Student: The target is an LTXXQ motif family protein from Rhizobiaceae, possibly just one domain of it, and the binder is an antibody Fv.

Target sequence: MMRSLLSPAAQLSRTEDARRQTQKQLQIIERQITRRMTAILPQIARRQSGYRRGKAPDGRTLLERYRANLAGITAERQPEVDALSRRLARQEAAIAALRDRLSLSEAYPHTNREG

Starting design: VH: DVQLQESGPSLVKPSQTLSLTCSVTGDSITSNEWSWIRKFPGNRLEYMGYVYGYILLRYNPSLKSRISITRDTSKNQYYLDLNSVTTEDTATYYCANLVLPYWGQGTLVTVSA VL: DIVLTQSPATLSVTPGNSVSLSCRASQSVLDVLHWYQQKSHESPRLLIKYASERDSGIPSRFRGRGRGTRFRLSINSVETEDFGMYFCQQNLLFPVTFGGGTKLEIK

The two are predicted to dock like this:
């Protein structure tokens, strides 16, 4: 198999690149959710029923509406996030296995930190 | 019947990374906000940040270059990493959900040479 | 960040007497201000949410009031189990912030 002829070091480099792209895709989704929540904030504030007659705004209702919108928006992206998260988990496992194979020839640091 | 439990080392050397685990039982971390909060000597509380659901993260701006919060939904755990610690990071660390609310018991982490 | 300033730093009281604790916010937090009690070696316990609503199981001697930037927690007829630290917390604007605390101690 042509793919099995790559050295472990070359396979590690390619897999690390693929992981970076997966992480970038997850970051893009997070930023899209954040932008949508920022755009909604003025609308949530105006819909507060007590505010329109000079009453002080109801902070509990404002916060509850914010949380409900956040839950809905994140749920819309759930299937996409799940698929990317599973891909990332496979990539991390492959990186760990490749690093273990390479460490047989020299001392190797513990796994790199994510996040 | 929701419980949060912090775990990790109680002593960390300066310049190292402080790493803690929060184990959650009785509820799923796949929804709602899950936070880290610390209490310094002298009783000052600092909110560090949260993870919401699967991916959304927010960090206190005072910490954002040093802090990372991650999670593992299969273990129902979320994690704190704080890089480049100094003795000023000595504190009792709590995991918490401020919406429900629930607090862990807290774990003292001392940063000392 | 919203700064919450609690006063006094320490209250010494004889059980049976009443006390009032103050929390002032650097800008309006509406009613999204909560009060916590923390005893030695324990986690914080929610007492009052949304400025004035007692959490489940909290005795009626605890009463909160306020809105905007000024808030108070009253404890009528302090009992021996009430001694400890009291914190206010706002959750309207990120990051969540806490007051510096008031220590309630026996006189």
């Amino acid at each position: 198999m042509m793919r099995s002829l790559l050295s472990p070091a070359a396979q590690l480099s390619r897999t690390e690149d693929a992981r970076r792209q997966t992480q970038k895709q997850l970051q893009i989704i997070e930023r899209q959710i954040t932008r949508r929540m920022t755009a909604i904030l003025p609308q949530i504030a105006r819909r507060q029923s007590g505010y329109r007659r000079g009453k002080a705004p109801d902070g509990r209702t404002l916060l509850e509406r914010y949380r409900a919108n956040l839950a809905g928006i994140t749920a819309e992206r759930q299937p996409e996030v799940d698929a990317l998260s599973r891909r990332l988990a496979r990539q991390e496992a492959a990186i760990a296995a490749l690093r273990d194979r390479l460490s047989l020839s020299e001392a190797y640091p513990h796994t790199n930190r994510e996040g | 019947d929701v419980q949060l439990q912090e775990s990790g080392p109680s002593l960390v050397k300066p310049s190292q990374t402080l790493s803690l685990t929060c184990s959650v039982t009785g509820d799923s971390i796949t929804s709602n906000e899950w936070s880290w909060i610390r209490k310094f000597p002298g009783n000052r509380l600092e909110y560090m940040g949260y993870v919401y659901g699967y991916i959304l993260l927010r960090y206190n701006p005072s910490l954002k270059s040093r802090i990372s919060i991650t999670r593992d939904t299969s273990k129902n755990q979320y994690y704190l990493d704080l890089n480049s610690v100094t003795t000023e990071d000595t504190a009792t660390y709590y995991c918490a959900n401020l919406v429900l609310p629930y607090w862990g018991q807290g774990t003292l982490v001392t940063v000392s040479a | 960040d919203i700064v919450l300033t609690q006063s006094p730093a320490t209250l010494s009281v004889t059980p049976g007497n009443s006390v009032s604790l103050s929390c002032r916010a650097s800008q309006s937090v509406l009613d999204v201000l909560h009060w916590y009690q923390q005893k030695s070696h324990e986690s914080p316990r929610l007492l009052i949410k949304y400025a004035s609503e007692r959490d489940s199981g909290i005795p009626s001697r605890f009463r909160g009031r306020g809105r905007g930037t000024r808030f108070r927690l009253s404890i009528n007829s302090v009992e021996t189990e009430d001694f400890g630290m009291y914190f206010c917390q706002q959750n309207l604007l990120f990051p969540v912030t806490f007051g510096g605390g008031t220590k309630l101690e026996i006189k």

Where is the site?

Tutor: It spans helical target residues from Leu26 to Ile33 and from Gly59 to Ala89, plus Asp58 in a loop. Numbering is sequential along each chain; binder residues are marked VH or VL, and unmarked ones are the target's. Structures and binding changes alike come from computation, not measurement.

Student: In CDR-H2, VH Tyr54 lies against Gln78, Val81 and Asp82, and VH Ile55 against Leu26, Glu30 and Val81. VL Asn91 grazes Leu63 and Arg67. Can VH Y54G and I55V with VL N91P out-bind the start?

Tutor: Yes, by prediction, and this becomes the working design. VH Gly54 only brushes Val81, VH Val55 keeps Glu30 and Val81, and VL Pro91 still grazes the same pair. Smaller side chains may seat the loop better, but no replacement earns credit alone.

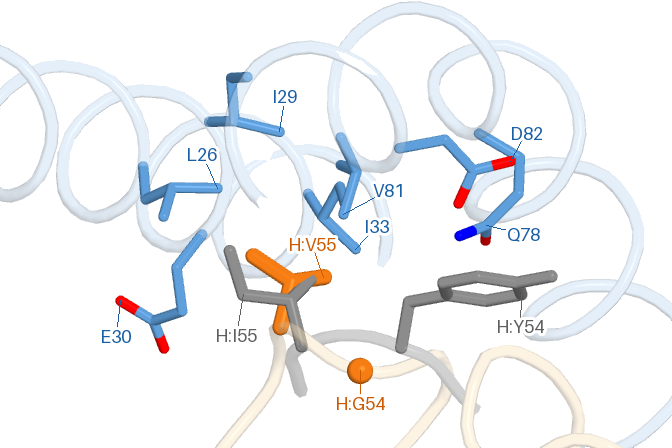
VH I55V and Y54G near target Glu30, Gln78 and Val81, with old side chains gray, new ones orange and target residues blue. Each close-up shows one of several predicted models, with close polar atoms joined by dashes; the text goes by what most predictions agree on, which may be fewer bonds.

Student: VH Leu56 contacts Glu30 and Leu70, VL Tyr50 contacts Arg60 and Leu63, and VL Leu92 has no steady partner. Is VH L56F with VL Y50R and L92Y likely to gain or lose affinity?

Tutor: Likely to lose a great deal. No reliable pose emerges, though an arginine facing Arg60 could plausibly be repelled.

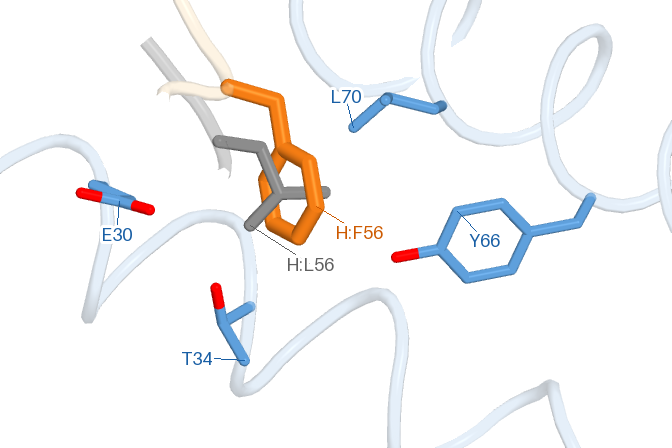
VH L56F with target Glu30, Thr34, Tyr66 and Leu70.

Student: VL Leu30 rests on Pro57 and Gly59. What follows from VL L30F together with Y50T, at the tyrosine beside Arg60 and Leu63?

Tutor: Probably weaker engagement. The binder docks differently, with VL Phe30 on Leu41, Pro42 and Ala45, and VL Thr50 making no lasting contact. Losing the ring against Arg60 may loosen the original pose.

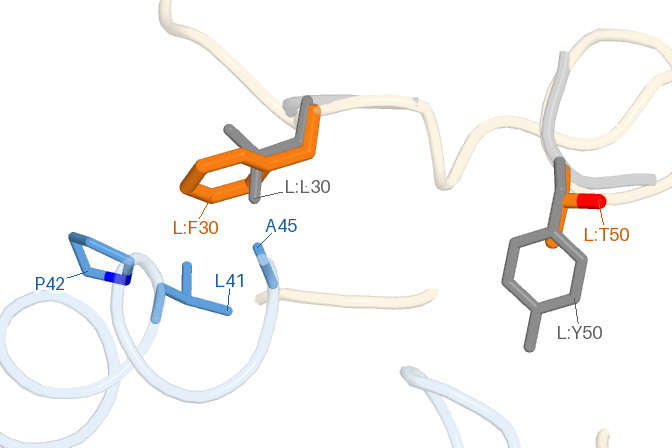
VL L30F and Y50T near target Leu41, Pro42 and Ala45, with the old binder superimposed on the new pose.

Student: What affinity change is expected from VH G54L and L56F with VL L30I and L92F? The old residues meet, respectively, Val81 faintly, Glu30 and Leu70, Pro57 and Gly59, and nothing steadily.

Tutor: None to speak of, so the working design stays. VH Leu54 packs against Val81, and VH Phe56 against Ile33, Thr34 and Leu70. VL Ile30 keeps the old partners and VL Phe92 reaches Leu62. Extra hydrophobic contact need not improve the prediction.

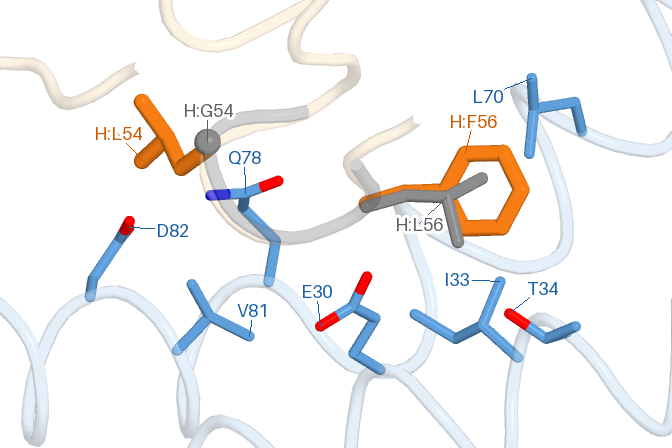
VH L56F and G54L with target Ile33, Thr34, Leu70 and Val81.

Student: VH Ser31 has no steady contact, VH Leu56 sits on Glu30 and Leu70, and VL Glu53 forms a salt bridge with Arg60. Do VH S31R and L56I with VL E53D impair binding?

Tutor: No, predicted binding improves, and all three carry forward. VH Arg31 finds no partner, VH Ile56 keeps Glu30, and the shorter VL Asp53 preserves the salt bridge, although VL Lys49 now nears the like-charged Arg60. These contacts don't explain the gain.

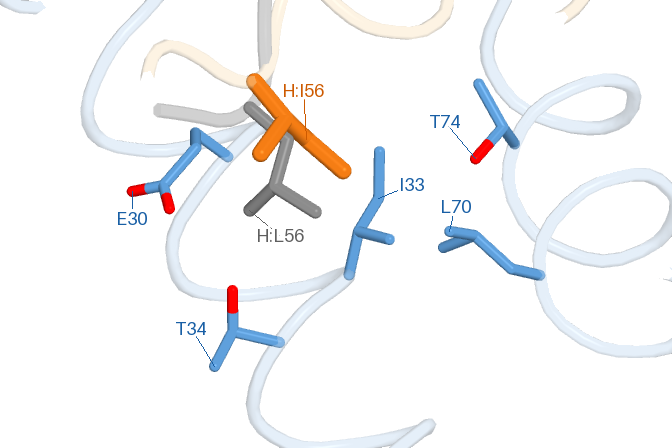
VH L56I with target Glu30, Ile33 and Leu70.

Student: VH Tyr52 packs against Leu70 and Thr74 and hydrogen-bonds to the Ala71 backbone. VH Gly54 skims Val81, VL Leu30 touches Gly59, and VL Tyr50 touches Arg60. If the working design acquires VH Y52L and G54Q with VL L30F and Y50F, which way does binding move?

Tutor: Downward, most likely. The pose shifts: VH Gln54 skims Gln78, VL Phe30 meets Leu62, and VL Phe50 spreads over Gly59, Arg60 and Leu63. VH Leu52 keeps the packing without the hydrogen bond, and VH Ile56 leaves Glu30. Those losses may outweigh a new salt bridge from VH Glu33 to Arg67.

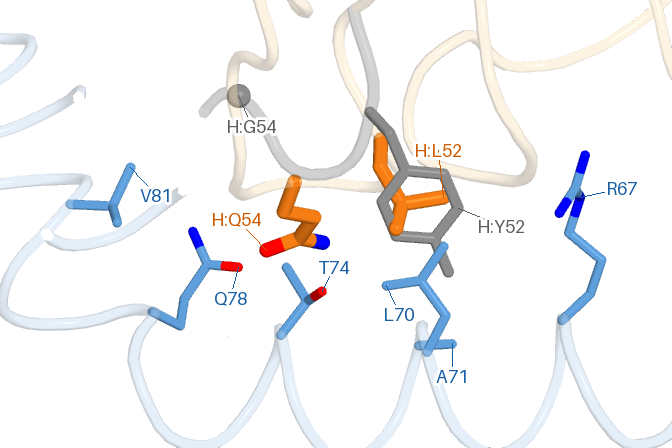
VH Y52L and G54Q with target Leu70, Ala71, Thr74 and Gln78.

Student: VH Thr30 lightly touches Gln78 and Asp82, as VH Gly54 does Val81. VL Asp31 hydrogen-bonds to the backbone of Gly59 and Arg60, close to the like-charged Asp58. Can VH T30L and G54D with VL D31M beat the working design?

Tutor: No, it falls short in the prediction. In a different pose, neither new VH residue holds a contact, and VL Met31 lies on Gly59 and Leu62. The aspartate's hydrogen bonds may be worth more than relief from repulsion.

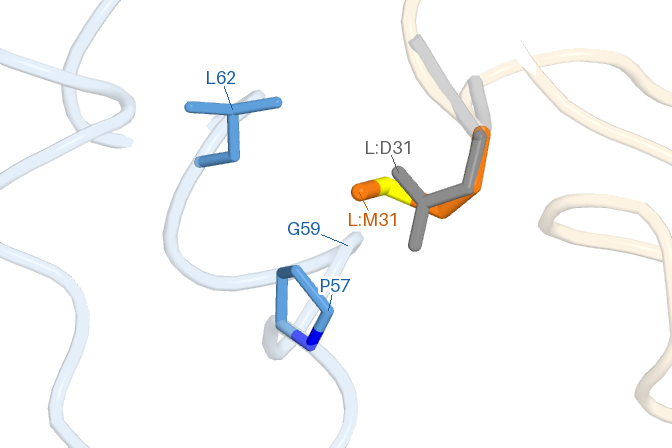
VL D31M near target Pro57, Gly59 and Leu62, with the old binder superimposed on the new pose.

Student: Neither VH Leu57 nor VL Leu93 steadily touches the target. Would VH L57T with VL L93Y gain or lose affinity?

Tutor: It is likely to gain, and both join the working design. VH Thr57 hydrogen-bonds through its backbone to Glu30, while VL Tyr93 stays unengaged. In the framework, VH Thr73 packs against Ser85 as VH Arg71 loses its bond there. Threonine may help by positioning the loop's backbone.

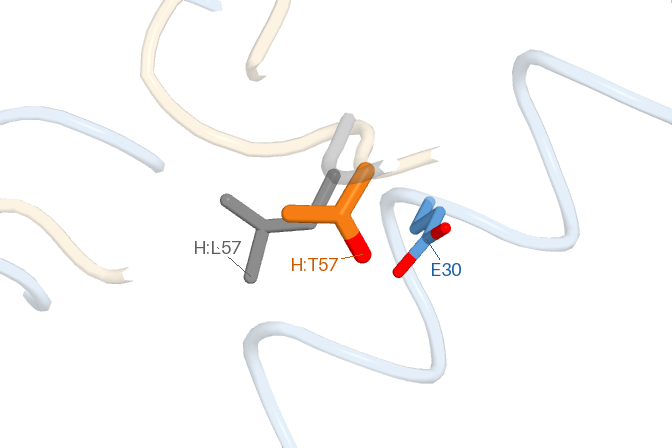
VH L57T with target Glu30.

Student: VH Val99 in CDR-H3 leans on Arg67, VL Tyr50 on Arg60, and VL Pro91 grazes Leu63 and Arg67. What consequence do you predict for VH V99L with VL Y50K and P91L?

Tutor: Probably much weaker engagement, with no dependable pose. A positive charge again faces Arg60, and the larger leucines might crowd Arg67.

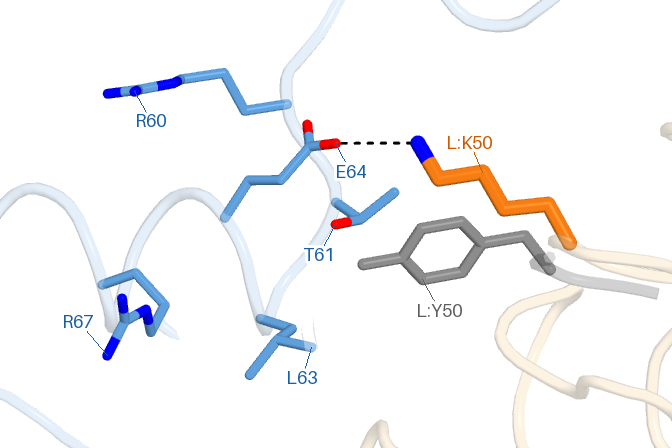
VL Y50K with target Arg60, Leu63, Glu64 and Arg67.

Student: VH Gly53 brushes Thr74, Gln78 and Val81, and VL Leu30 contacts Gly59. What affinity change is expected for VH G53S with VL L30G?

Tutor: A decrease. VH Ser53 brushes the same residues, VL Gly30 loses contact, and neighboring VL Asp31 gives up its packing and hydrogen bond with Gly59. That loosening may be the cost, despite VH Arg71 regaining Ser85.

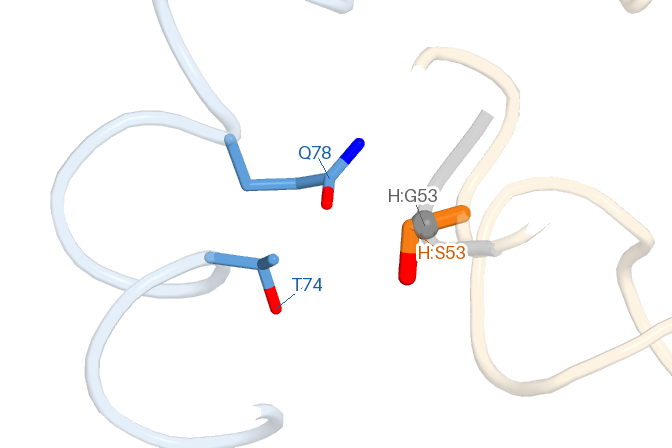
VH G53S with target Thr74 and Gln78.

Student: Does VH V99Q with VL D31L and P91V impair binding? The valine contacts Arg67, the aspartate bonds to the Gly59 and Arg60 backbone, and the proline skims Leu63 and Arg67.

Tutor: Yes, predicted binding is badly impaired. VH Gln99 and VL Val91 keep the old contacts, but VL Leu31 disengages and VH Tyr52 loses its bond to Ala71. A leucine side chain cannot accept hydrogen bonds, which probably contributes.

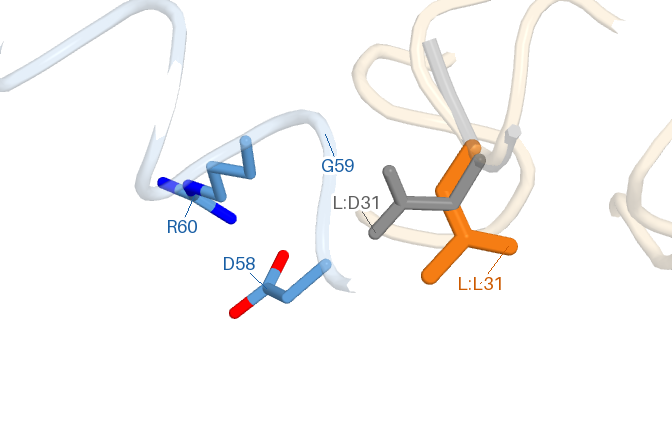
VL D31L with target Asp58, Gly59 and Arg60.

Student: Suppose the working design takes VH Y52R and T57S with VL L30Q and Y50F. The old residues engage, respectively, Leu70, Ala71 and Thr74; Glu30; Gly59; and Arg60. Where does binding go?

Tutor: Sharply downward, most likely, and no credible pose forms. Arginine may suit the largely nonpolar patch around Leu70 poorly, but the blame cannot be divided.

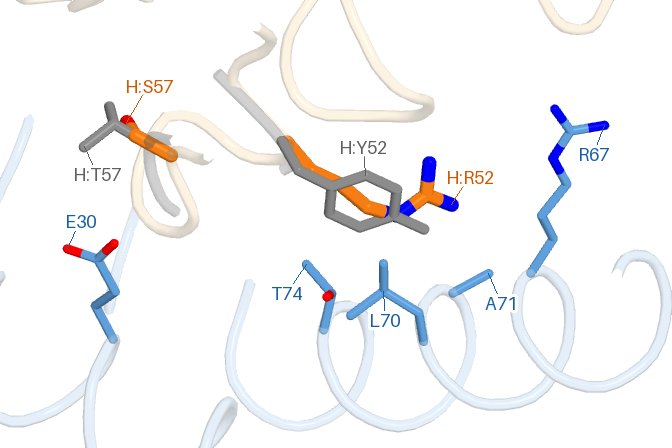
VH Y52R and T57S with target Glu30, Leu70, Ala71 and Thr74.

Student: VH Thr30 grazes Gln78 and Asp82, VH Ile56 covers Glu30 and Ile33, VL Leu30 meets Gly59, and VL Tyr50 meets Arg60. Can VH T30N and I56T with VL L30V and Y50F out-bind the working design?

Tutor: No, it is predicted to fall far short. VH Asn30 loses contact, VL Val30 keeps Gly59, and VL Phe50 adds Leu63. VH Thr56 keeps Ile33 and bonds to Thr74, but the pose shifts, taking VH Val55 off Leu26 and Glu30 and breaking VH Tyr52's hydrogen bond. A polar residue may pull this loop out of place.

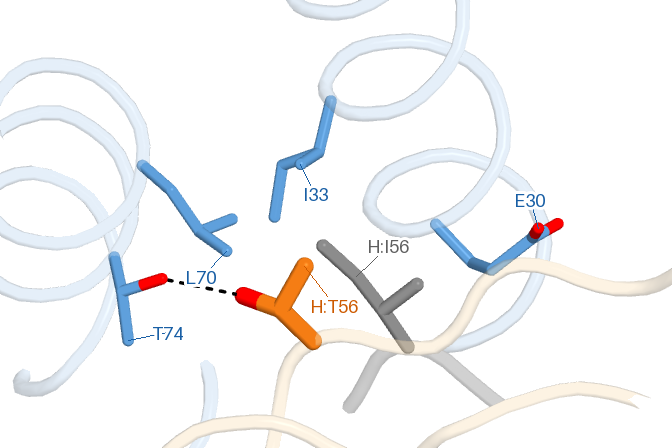
VH I56T with target Glu30, Ile33, Leu70 and Thr74.

Student: VH Tyr52 bonds to Ala71, the VH Thr57 backbone bonds to Glu30, and VL Tyr50 lies against Arg60. Is affinity likely to rise or fall with VH Y52F and T57D plus VL Y50F?

Tutor: Likely to fall steeply. Both phenylalanines still pack, but VH Phe52 has no hydroxyl to offer Ala71. VH Asp57 trades the hydrogen bond for a negative charge beside Glu30, where repulsion seems likely.

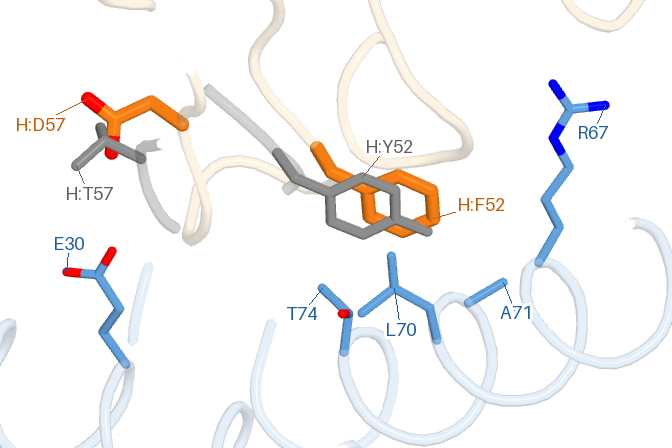
VH Y52F and T57D with target Glu30, Leu70, Ala71 and Thr74.

Student: What about VH Y52F and VL Y50F with VL D31L, replacing the residues at Ala71, Arg60 and the Gly59 backbone?

Tutor: Probably far weaker engagement, without a trustworthy pose. All three replacements remove polar groups, and hydrogen bonds at both ends of the interface presumably go with them.

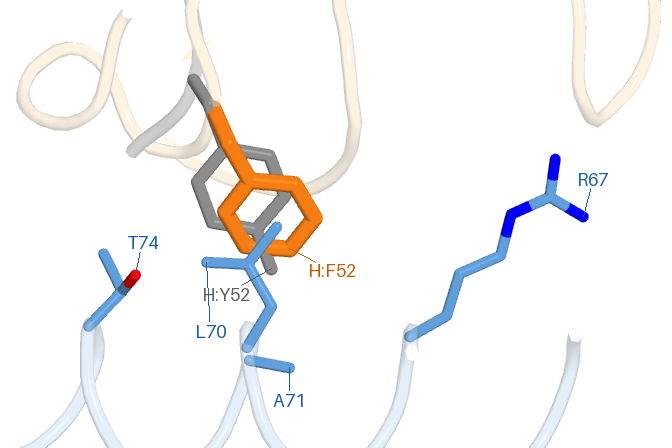
VH Y52F with target Leu70, Ala71 and Thr74.

Student: VH Gly53 skims Thr74, Gln78 and Val81, VL Leu30 touches Gly59, and VH Arg58 and Leu100 have no steady partners. What affinity change is expected from VH G53S, R58K and L100K with VL L30G?

Tutor: An increase, making this the working design. The backbones of VH Ser53 and Thr30 now bond to Gln78, and VH Arg31 packs against Gln78 and forms a salt bridge with Asp82, though VH Tyr52 loses its bond. Neither lysine nor VL Gly30 holds a contact. VH G53S with VL L30G fared worse alone, so one or both lysines seem to help indirectly.

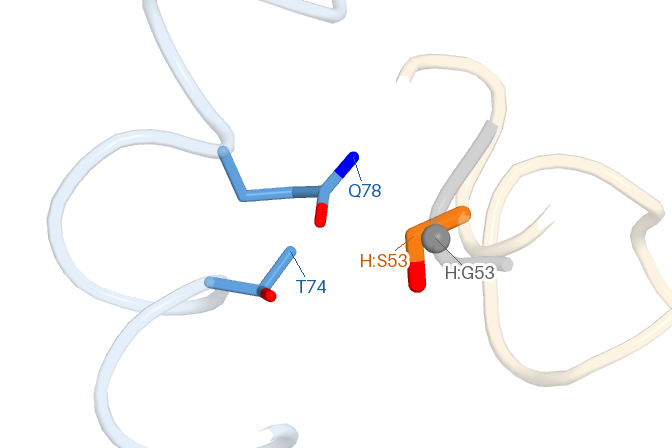
VH G53S with target Thr74 and Gln78.

Student: VH Ser53 bonds to Gln78, VH Ile56 covers Glu30 and Ile33, and VL Leu92 now touches Gly59. Do VH S53T and I56E with VL L92R impair binding?

Tutor: Yes, severely in the prediction, and no convincing pose remains. Glutamate near Glu30 and Ile33 risks repulsion and buried charge, although the other replacements may contribute.

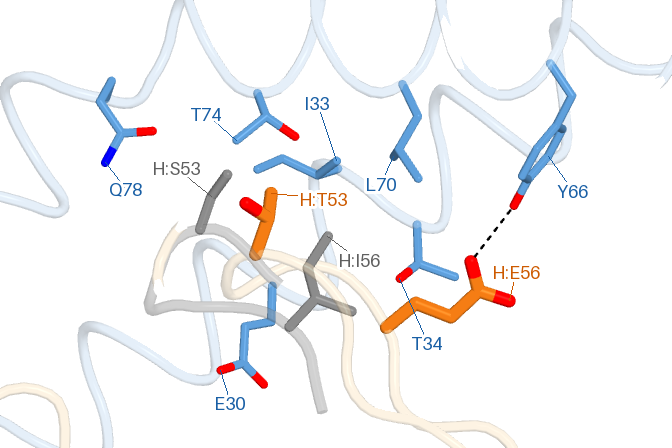
VH I56E and S53T with target Glu30, Ile33, Thr74 and Gln78.

Student: Which design is best overall?

Tutor: The one carrying VH S31R, G53S, Y54G, I55V, L56I, L57T, R58K and L100K with VL L30G, E53D, N91P and L93Y. Its predicted binding is far better than the start's, and its interface is modelled with confidence.

Final design: VH: DVQLQESGPSLVKPSQTLSLTCSVTGDSITRNEWSWIRKFPGNRLEYMGYVYSGVITKYNPSLKSRISITRDTSKNQYYLDLNSVTTEDTATYYCANLVKPYWGQGTLVTVSA VL: DIVLTQSPATLSVTPGNSVSLSCRASQSVGDVLHWYQQKSHESPRLLIKYASDRDSGIPSRFRGRGRGTRFRLSINSVETEDFGMYFCQQPLYFPVTFGGGTKLEIK

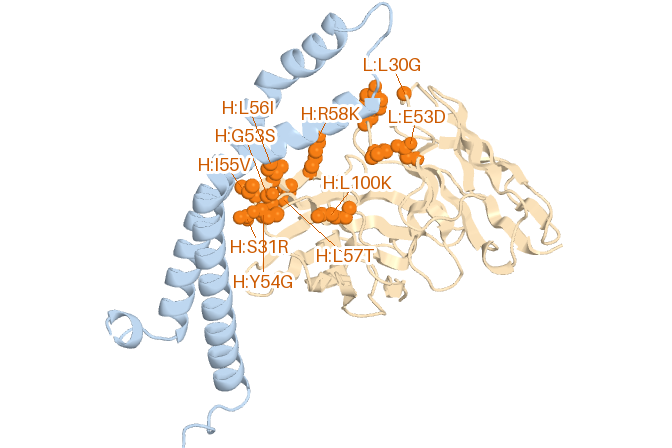
The final complex, with the target pale blue, the binder pale orange and side chains that differ from the start as orange spheres.

Student: So what does this target want from a binder?

Tutor: The predictions favor a CDR-H2 with tyrosine at VH 52 against Leu70 and Thr74, small residues at VH 53 and 54, and branched hydrophobic ones at VH 55 and 56 against Ile29, Glu30, Ile33 and Val81. Around it, they favor backbone hydrogen bonds to Glu30 and Gln78, VH Arg31 paired with Asp82, and VH Val99 against Arg67. At Arg60, they favor VL Tyr50 for packing, an acid at VL 53 for the salt bridge, and VL Asp31 for the backbone.

They disfavor acids near Glu30, positive charge at VL 50, hydrophobic replacements for VL Asp31, and giving up either tyrosine. Every variant changes several residues, so these preferences are inferred from combinations.